Student: The site on this target, a secreted protein from Streptosporangiaceae, has a lone lysine among mostly uncharged side chains. The target sequence is MSIKRRILLLAGSAATAGAILAGAGGAASAAPVHTLDARMNVCVEASGLGVKCAGLSPTTVTLSDTNPVAKTVSVKNGQFEGTMQVKYQMDAAGTVRHQLVFAKLLKNGNLVSGTSNVQATIVKPGSTPSTVSGVGSASGAGATMTDSATTRILS

The starting minibinder is MKYRVIAVDKDGKKTTRETEAKLEKDGNITFYKIQLDKNRAVLVPPDVPELKVSFKNYKIVTAIKL

Here is the predicted structure of the unmutated complex.
């Protein structure tokens, strides 16, 4: 029987919190952890329907390893939907990047227009937010999508 | 599929180029992804011969299916 299996079972049961802490003792080399102020806002204005908006809630995003975190914000206004996804990720050195995966305006489930970033962009440390942005307006669609996303490293 | 892309940036500078785009799918949504610059692409519905859109850094982008 594998010692790895016994350790995993004890960790899964939380019965050996001390052993978990001992395993986390290698955390003297702990990977960086970042907390991001990640704001996202999507509005769809349509003729005769006014404006509807949605935003990211909660606005904080935690990066505790190099796995990407993606957040999607969507709003419906009649037959229109605006949807935006931003991906947040850090590399092994702790450099934070964000990327507009998409911003799409849909009408009855069909694409009117959209935009994306082709690559991720570094979020510089400091108080100045890094900005991505997406779709503005589409000619002849009867609706306008506006979207904004900013990311700032809090810690 | 081949597109002519006419981009007018926020300063009014106009560029025109032709490029190939492959049909892509995200869930039930299909589109052509057309790179505008090193950082940004526009997503164009497959059945629209001419798309006009604006973005933060572009007054207008026109994508014409050739």
């Amino acid at each position: 029987m594998s010692i790895k299996r016994r350790i995993l079972l004890l960790a899964g049961s939380a019965a050996t919190a001390g052993a978990i802490l001992a395993g986390a003792g290698g955390a003297a080399s702990a990977a960086p952890v970042h907390t991001l102020d990640a704001r996202m806002n999507v509005c769809v204005e349509a003729s005769g329907l006014g404006v509807k908006c949605a935003g990211l809630s909660p606005t904080t995003v935690t990066l505790s390893d190099t796995n990407p975190v993606a957040k999607t914000v969507s709003v419906k206004n009649g037959q229109f939907e605006g949807t935006m996804q931003v991906k947040y990720q850090m590399d092994a050195a702790g450099t934070v990047r964000h990327q507009l995966v998409f911003a799409k305006l849909l009408k009855n489930g069909n694409l009117v227009s959209g935009t994306s970033n082709v690559q991720a962009t570094i979020v510089k440390p400091g108080s100045t937010p890094s900005t991505v942005s997406g779709v503005g307006s589409a000619s002849g669609a009867g609706a306008t999508m506006t979207d904004s996303a900013t990311t700032r490293i809090l810690s | 599929m081949k597109y002519r892309v006419i981009a007018v940036d926020k300063d009014g500078k106009k560029t025109t180029r032709e490029t190939e785009a492959k049909l892509e799918k995200d869930g039930n949504i299909t589109f052509y992804k057309i790179q505008l610059d090193k950082n940004r692409a526009v997503l164009v519905p497959p059945d629209v011969p001419e798309l006009k859109v604006s973005f933060k850094n572009y007054k207008i982008v026109t994508a014409i299916k050739l």

How do they meet?

Tutor: That lysine, target K104, forms a salt bridge with binder D26. Binder A41 and L43 pair their backbones with target S116 and G114, while I29 and F31 cover target L106 and L111. The binder has 66 residues, so every number above 100 belongs to the target. All structures here are computed, and the outcomes come from scoring their interfaces, with nothing measured. Each variant is compared with the incumbent, the best design so far.

Student: What does S54→F do in the binder's loop?

Tutor: It scores below the starting design. Phenylalanine keeps the backbone hydrogen bonds to G136 and S137 but lacks the hydroxyl that also bonded to S137. A greasy ring probably suits this polar spot poorly.

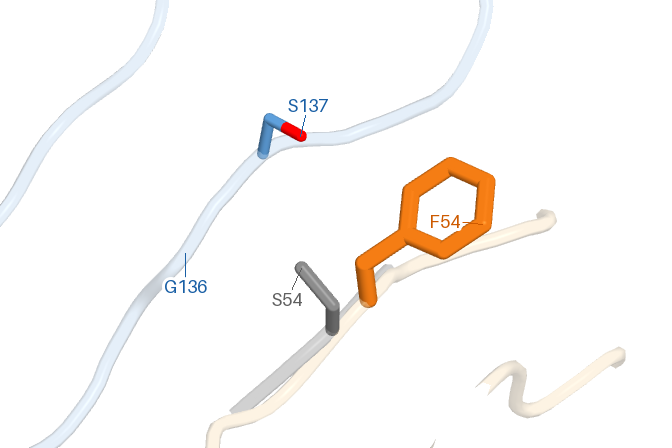
S54→F beside target G136 and S137, with the old side chain gray, the new one orange and target residues blue. These views use one predicted model apiece and draw its polar contacts as dashes; the description keeps to bonds found in a majority of the models.

Student: And V53→Y, on the neighbouring strand position?

Tutor: Predicted affinity falls sharply. Tyrosine rests on A138 as valine did, but binder K52 loses its backbone pairing with S139, F55 leaves V135, and R40 lets go of S133. Despite new contacts from I29 and K56, the rigid ring seems to disturb the fit.

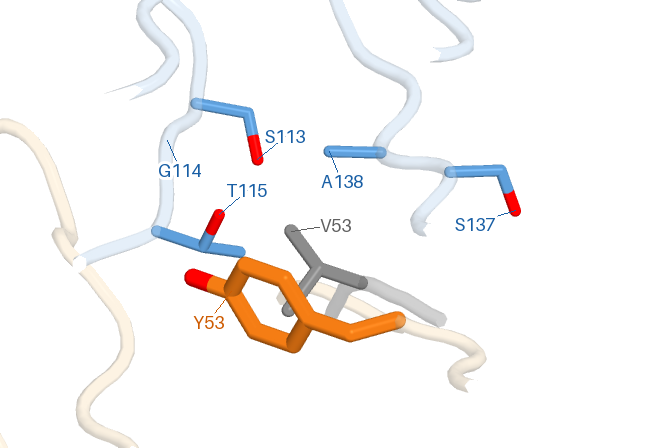
V53→Y with target S113, T115 and A138.

Student: What about V53→M, F55→L and K56→R together?

Tutor: This variant scores above the start and becomes the incumbent. M53 lies against S113, whereas valine touched A138. L55 keeps the contacts with T115 and V135, and R56 settles on S133, which lysine only grazed. R40 loses its hydrogen bond to S133. Flexible side chains may fit this surface better, but no single swap can take the credit.

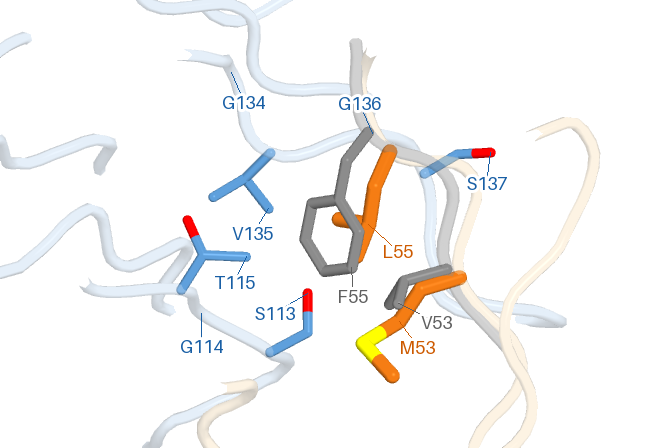
F55→L and V53→M with target S113, T115 and V135.

Student: Suppose that design takes R40→S, M53→V and L55→F.

Tutor: It is far inferior by the score. Position 53 returns from S113 to A138, F55 touches the same residues as leucine, and S40 brushes less of the target than arginine. Binder N39 gains a hydrogen bond to N117. Either the reversions or the shortened side chain at 40 could be responsible.

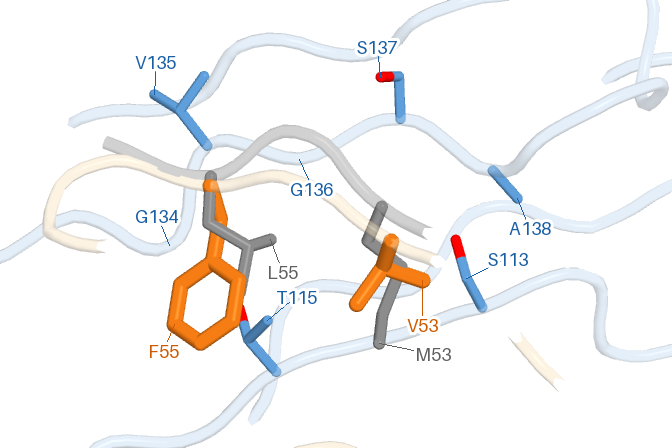
L55→F and M53→V with target S113, T115, V135 and A138.

Student: How does the charge reversal R56→E fare?

Tutor: The score is about level, so R56 stays. Glutamate hydrogen-bonds to S133 where arginine leaned against it. A serine hydroxyl can partner either, which suggests that positive charge is dispensable here in this design.

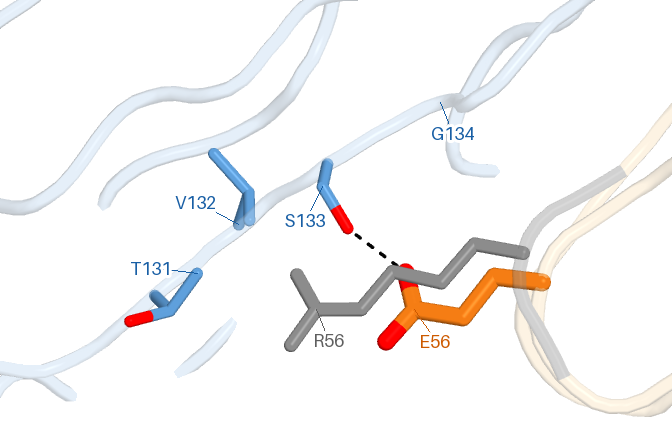
R56→E near target S133 and G134.

Student: And R40→N, in the strand that runs along the target?

Tutor: That swap is expected to hurt. Asparagine makes a hydrogen bond to N117, whereas arginine lightly touched S116 through V118, plus S133 and G134. Reach across neighbouring target strands may be worth more than that bond.

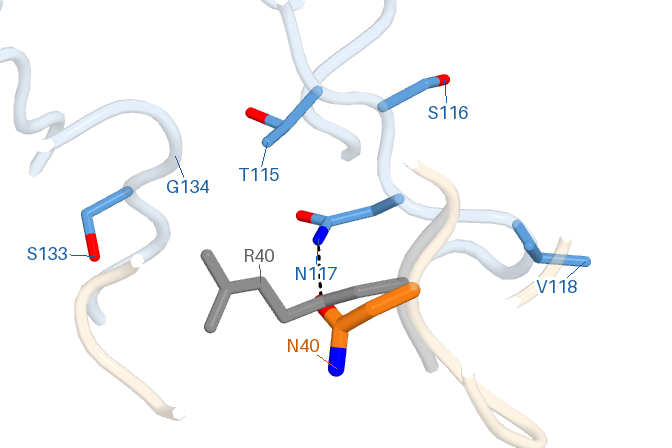
R40→N with target N117, V118 and S133.

Student: What happens with L55→Q in the loop?

Tutor: Predicted affinity rises, making this the new incumbent. Leucine simply lay against T115 and V135, while glutamine hydrogen-bonds to T115 and to the backbone of V135. Its amide plausibly satisfies polar groups that a hydrocarbon can only cover. Meanwhile, binder R40 settles on T115, L51 moves from S113 to A138, and S54 loses its pairing with G136.

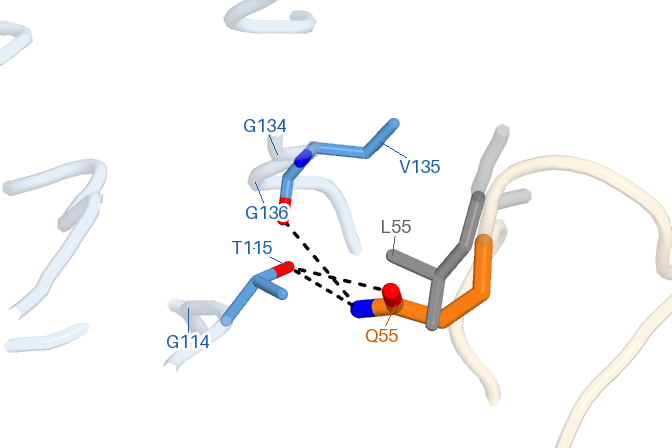
L55→Q with target T115 and V135.

Student: What does glutamine do at a strand position, with V42→Q?

Tutor: It scores far below the incumbent. Valine hardly reached G114, and glutamine bonds to both S113 and the G114 backbone. However, binder R40, L51 and M53 lose their contacts with T115, A138 and S113. The longer side chain may displace its neighbours, and valine is also the better strand former.

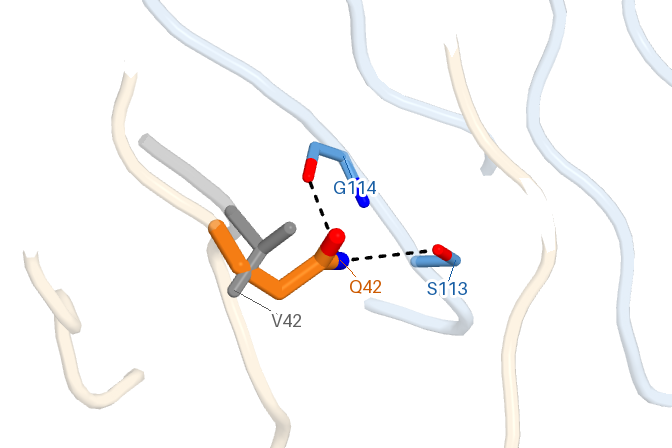
V42→Q beside target S113 and G114.

Student: What about K33→Q, in another binder strand?

Tutor: Predicted affinity is essentially unchanged, and K33 is kept. Both side chains only skim S116, so this position seems peripheral. Binder P45 loses contact with L111 at no evident cost.

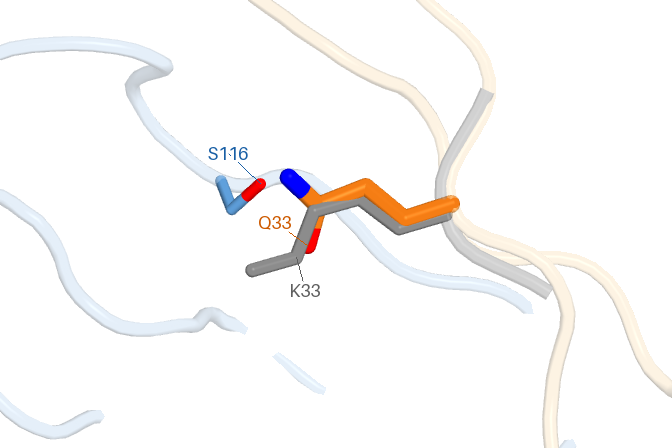
K33→Q near target S116.

Student: How about combining I29→Q, R40→M and R56→V?

Tutor: The score drops steeply. Q29 still meets L106, but offers an amide to a hydrophobic partner. M40 only grazes T115. In the incumbent, R56 hydrogen-bonds to S133 and the D147 backbone, and valine replaces that with a contact on G134. Any of these could contribute.

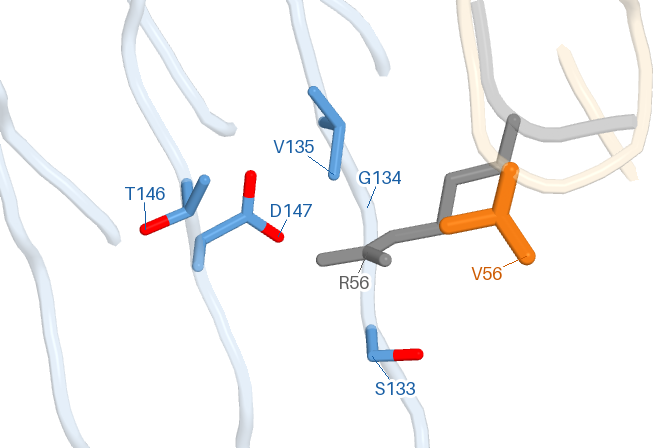
R56→V with target S133, G134 and D147.

Student: What does S54→E do?

Tutor: It roughly ties with the incumbent, which keeps its serine. By now position 54 holds S137 through its backbone, and glutamate preserves that bond. That may be why a flexible polar replacement is tolerated.

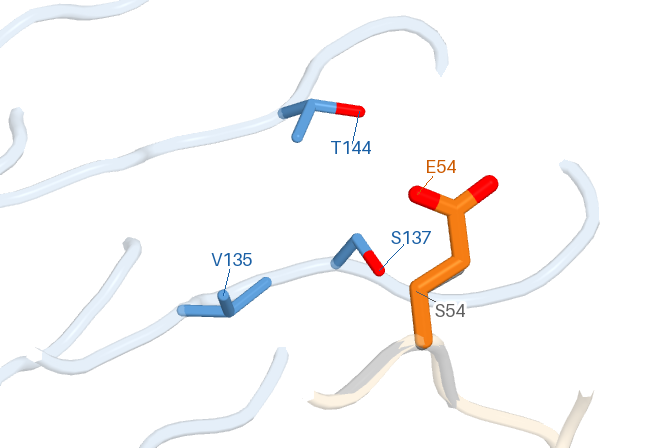
S54→E with target V135, S137 and T144.

Student: And L43→H, in the paired strand?

Tutor: By the score, histidine is inferior. It keeps the backbone pairing with G114, still touches T115 and adds a hydrogen bond to S116, but gives up leucine's contact with K104. Gains at binder I29, R40 and S54 do not compensate. Lysine has a long hydrocarbon stem, which leucine probably covers better than a polar ring can.

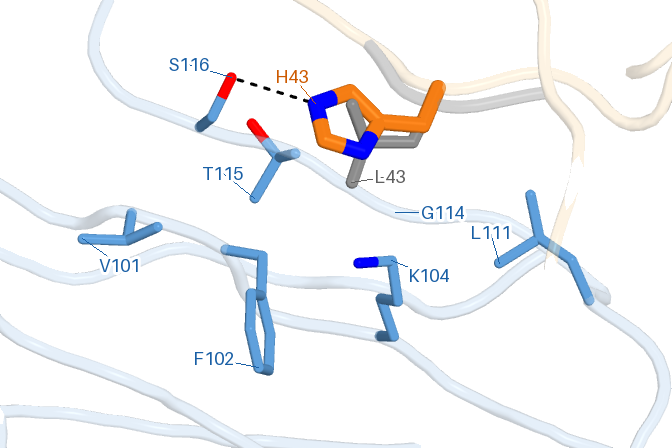
L43→H with target K104, G114, T115 and S116.

Student: What comes of adding a methylene with V44→I?

Tutor: It is expected to hurt considerably. Both residues sit at the very edge of L111, so the local contact does not explain it. Elsewhere, binder M53 leaves S113 and Q55 loses its bond to V135. Perhaps the extra bulk shifts the binder's own packing.

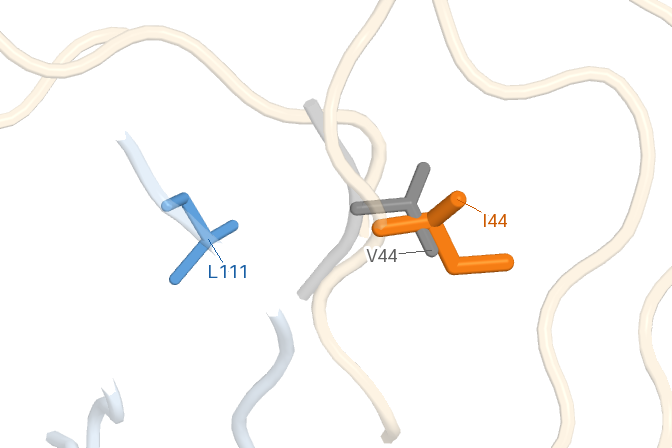
V44→I near target L111.

Student: What about V44→F with K52→Q and R56→T?

Tutor: That variant scores far lower. No reliable arrangement of the complex emerges, so its contacts are unknown. It enlarges position 44, alters the residue whose backbone paired with S139, and shortens the side chain that reached S133 and D147. Crowding at 44 would fit the isoleucine result, but is not isolated here.

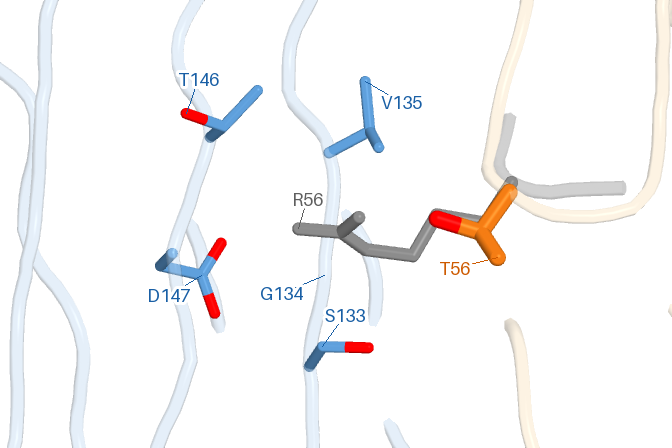
R56→T overlaid on the incumbent's pose, near target S133 and D147.

Student: And the single swap F31→K?

Tutor: Predicted affinity plunges, and the binder cannot be placed with confidence. The phenylalanine lay across K104 and L111. Lysine would remove that hydrophobic cover and bring a positive charge near the target's own, both likely penalties.

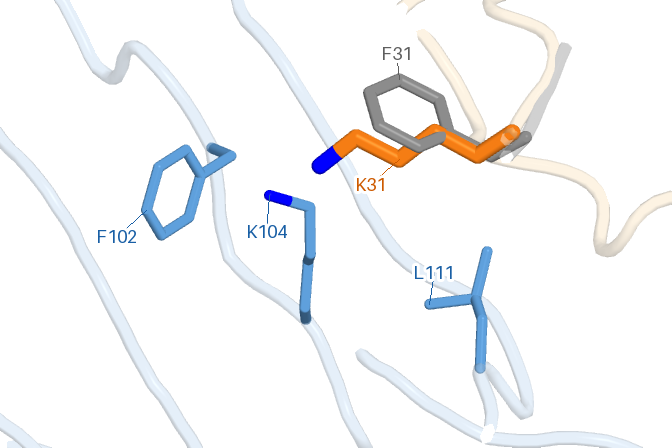
F31→K overlaid on the incumbent's pose, with target F102, K104 and L111.

Student: How do F31→M, K33→D and N39→W fare together?

Tutor: They score far below the incumbent, with no trustworthy binding geometry. The ring over K104 and L111 is gone, an acid replaces the lysine near S116, and bulky tryptophan replaces the asparagine that paired with V118 and bonded to Q119. Their separate effects cannot be told apart.

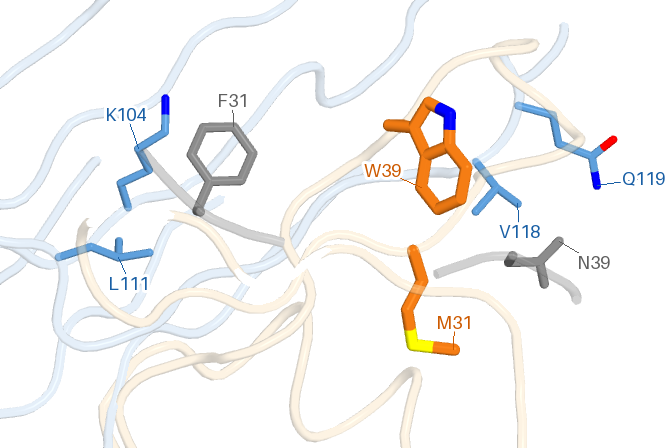
N39→W and F31→M overlaid on the incumbent's pose, with target K104, L111, V118 and Q119.

Student: What about Q35→L, K38→F and S54→A?

Tutor: The combination is greatly inferior by the score, and its placement is uncertain. Previously Q35 rested on V118, K38 skirted V118 and Q119, and S54 bonded to S137 through its backbone. All become nonpolar, which may suit these partly polar edges badly, though no contacts are available to show it.

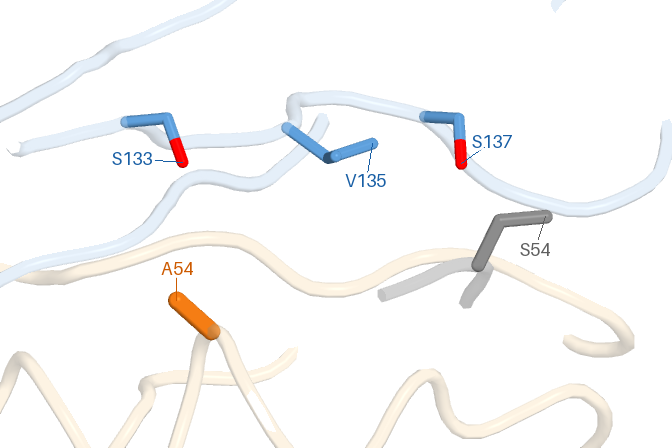
S54→A overlaid on the incumbent's pose, near target V135 and S137.

Student: Suppose the swaps are D26→Y, K33→E and R56→F.

Tutor: Predicted affinity falls a long way. Y26 trades the K104 salt bridge for contact with V101 and F102, and E33 gains a hydrogen bond to S116. F56 pairs with V135, abandoning S133 and D147. Among other shifts, binder R40 and Q55 both lose their hold on T115. The lost polar pairings may outweigh the new contacts, but the blame cannot be divided.

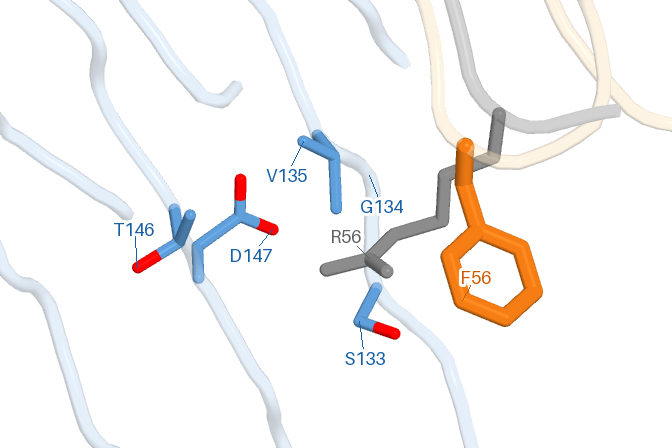
R56→F with target S133, V135 and D147.

Student: And T30→Y, L43→V and L51→F?

Tutor: Together they are expected to hurt badly, and the prediction gives no dependable complex. T30 was at the fringe of L111, L43 covered K104, G114 and T115, and L51 met A138. Valine might fall short of K104, or the new rings might crowd the fold.

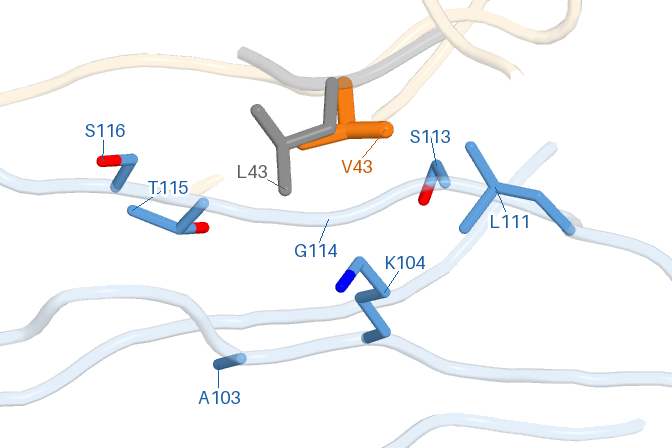
L43→V overlaid on the incumbent's pose, with target K104, G114 and T115.

Student: Which design comes out best overall?

Tutor: The one carrying V53→M, F55→Q and K56→R relative to the start. It scores above the starting design and has a confidently predicted interface. Its sequence is MKYRVIAVDKDGKKTTRETEAKLEKDGNITFYKIQLDKNRAVLVPPDVPELKMSQRNYKIVTAIKL

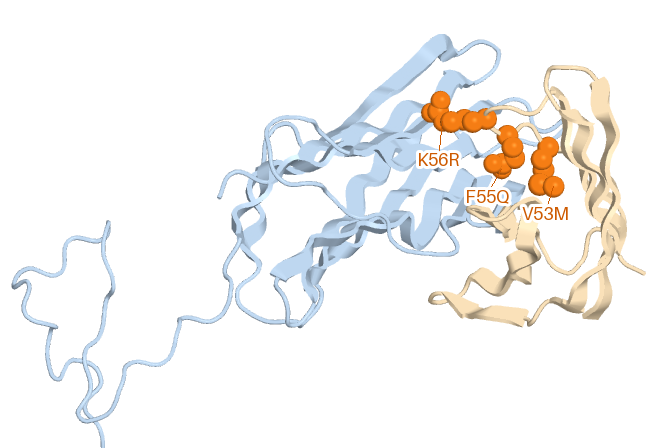
The final complex, with the target pale blue, the binder pale orange and the changed side chains as orange spheres.

Student: So what does this target want from a binder?

Tutor: The predictions favor backbone pairing, with binder N39, A41 and L43 along target V118, S116 and G114, and K52 against S139. Around K104, L106 and L111, they favor hydrophobic cover, especially from F31 and L43. I29 and the D26 salt bridge complete that patch, though neither is changed alone.

On the serine- and threonine-rich side, they favor a long R40 and a Q55 amide that bonds to T115 and the V135 backbone. M53 fits against S113, and positions 54 and 56 tolerate different polar residues.

They disfavor aromatic rings at 53 and 54, lysine at 31, histidine at 43, and the larger replacements tried for V42 and V44. An added hydrogen bond is no guarantee of a better score, particularly when neighbouring contacts are lost.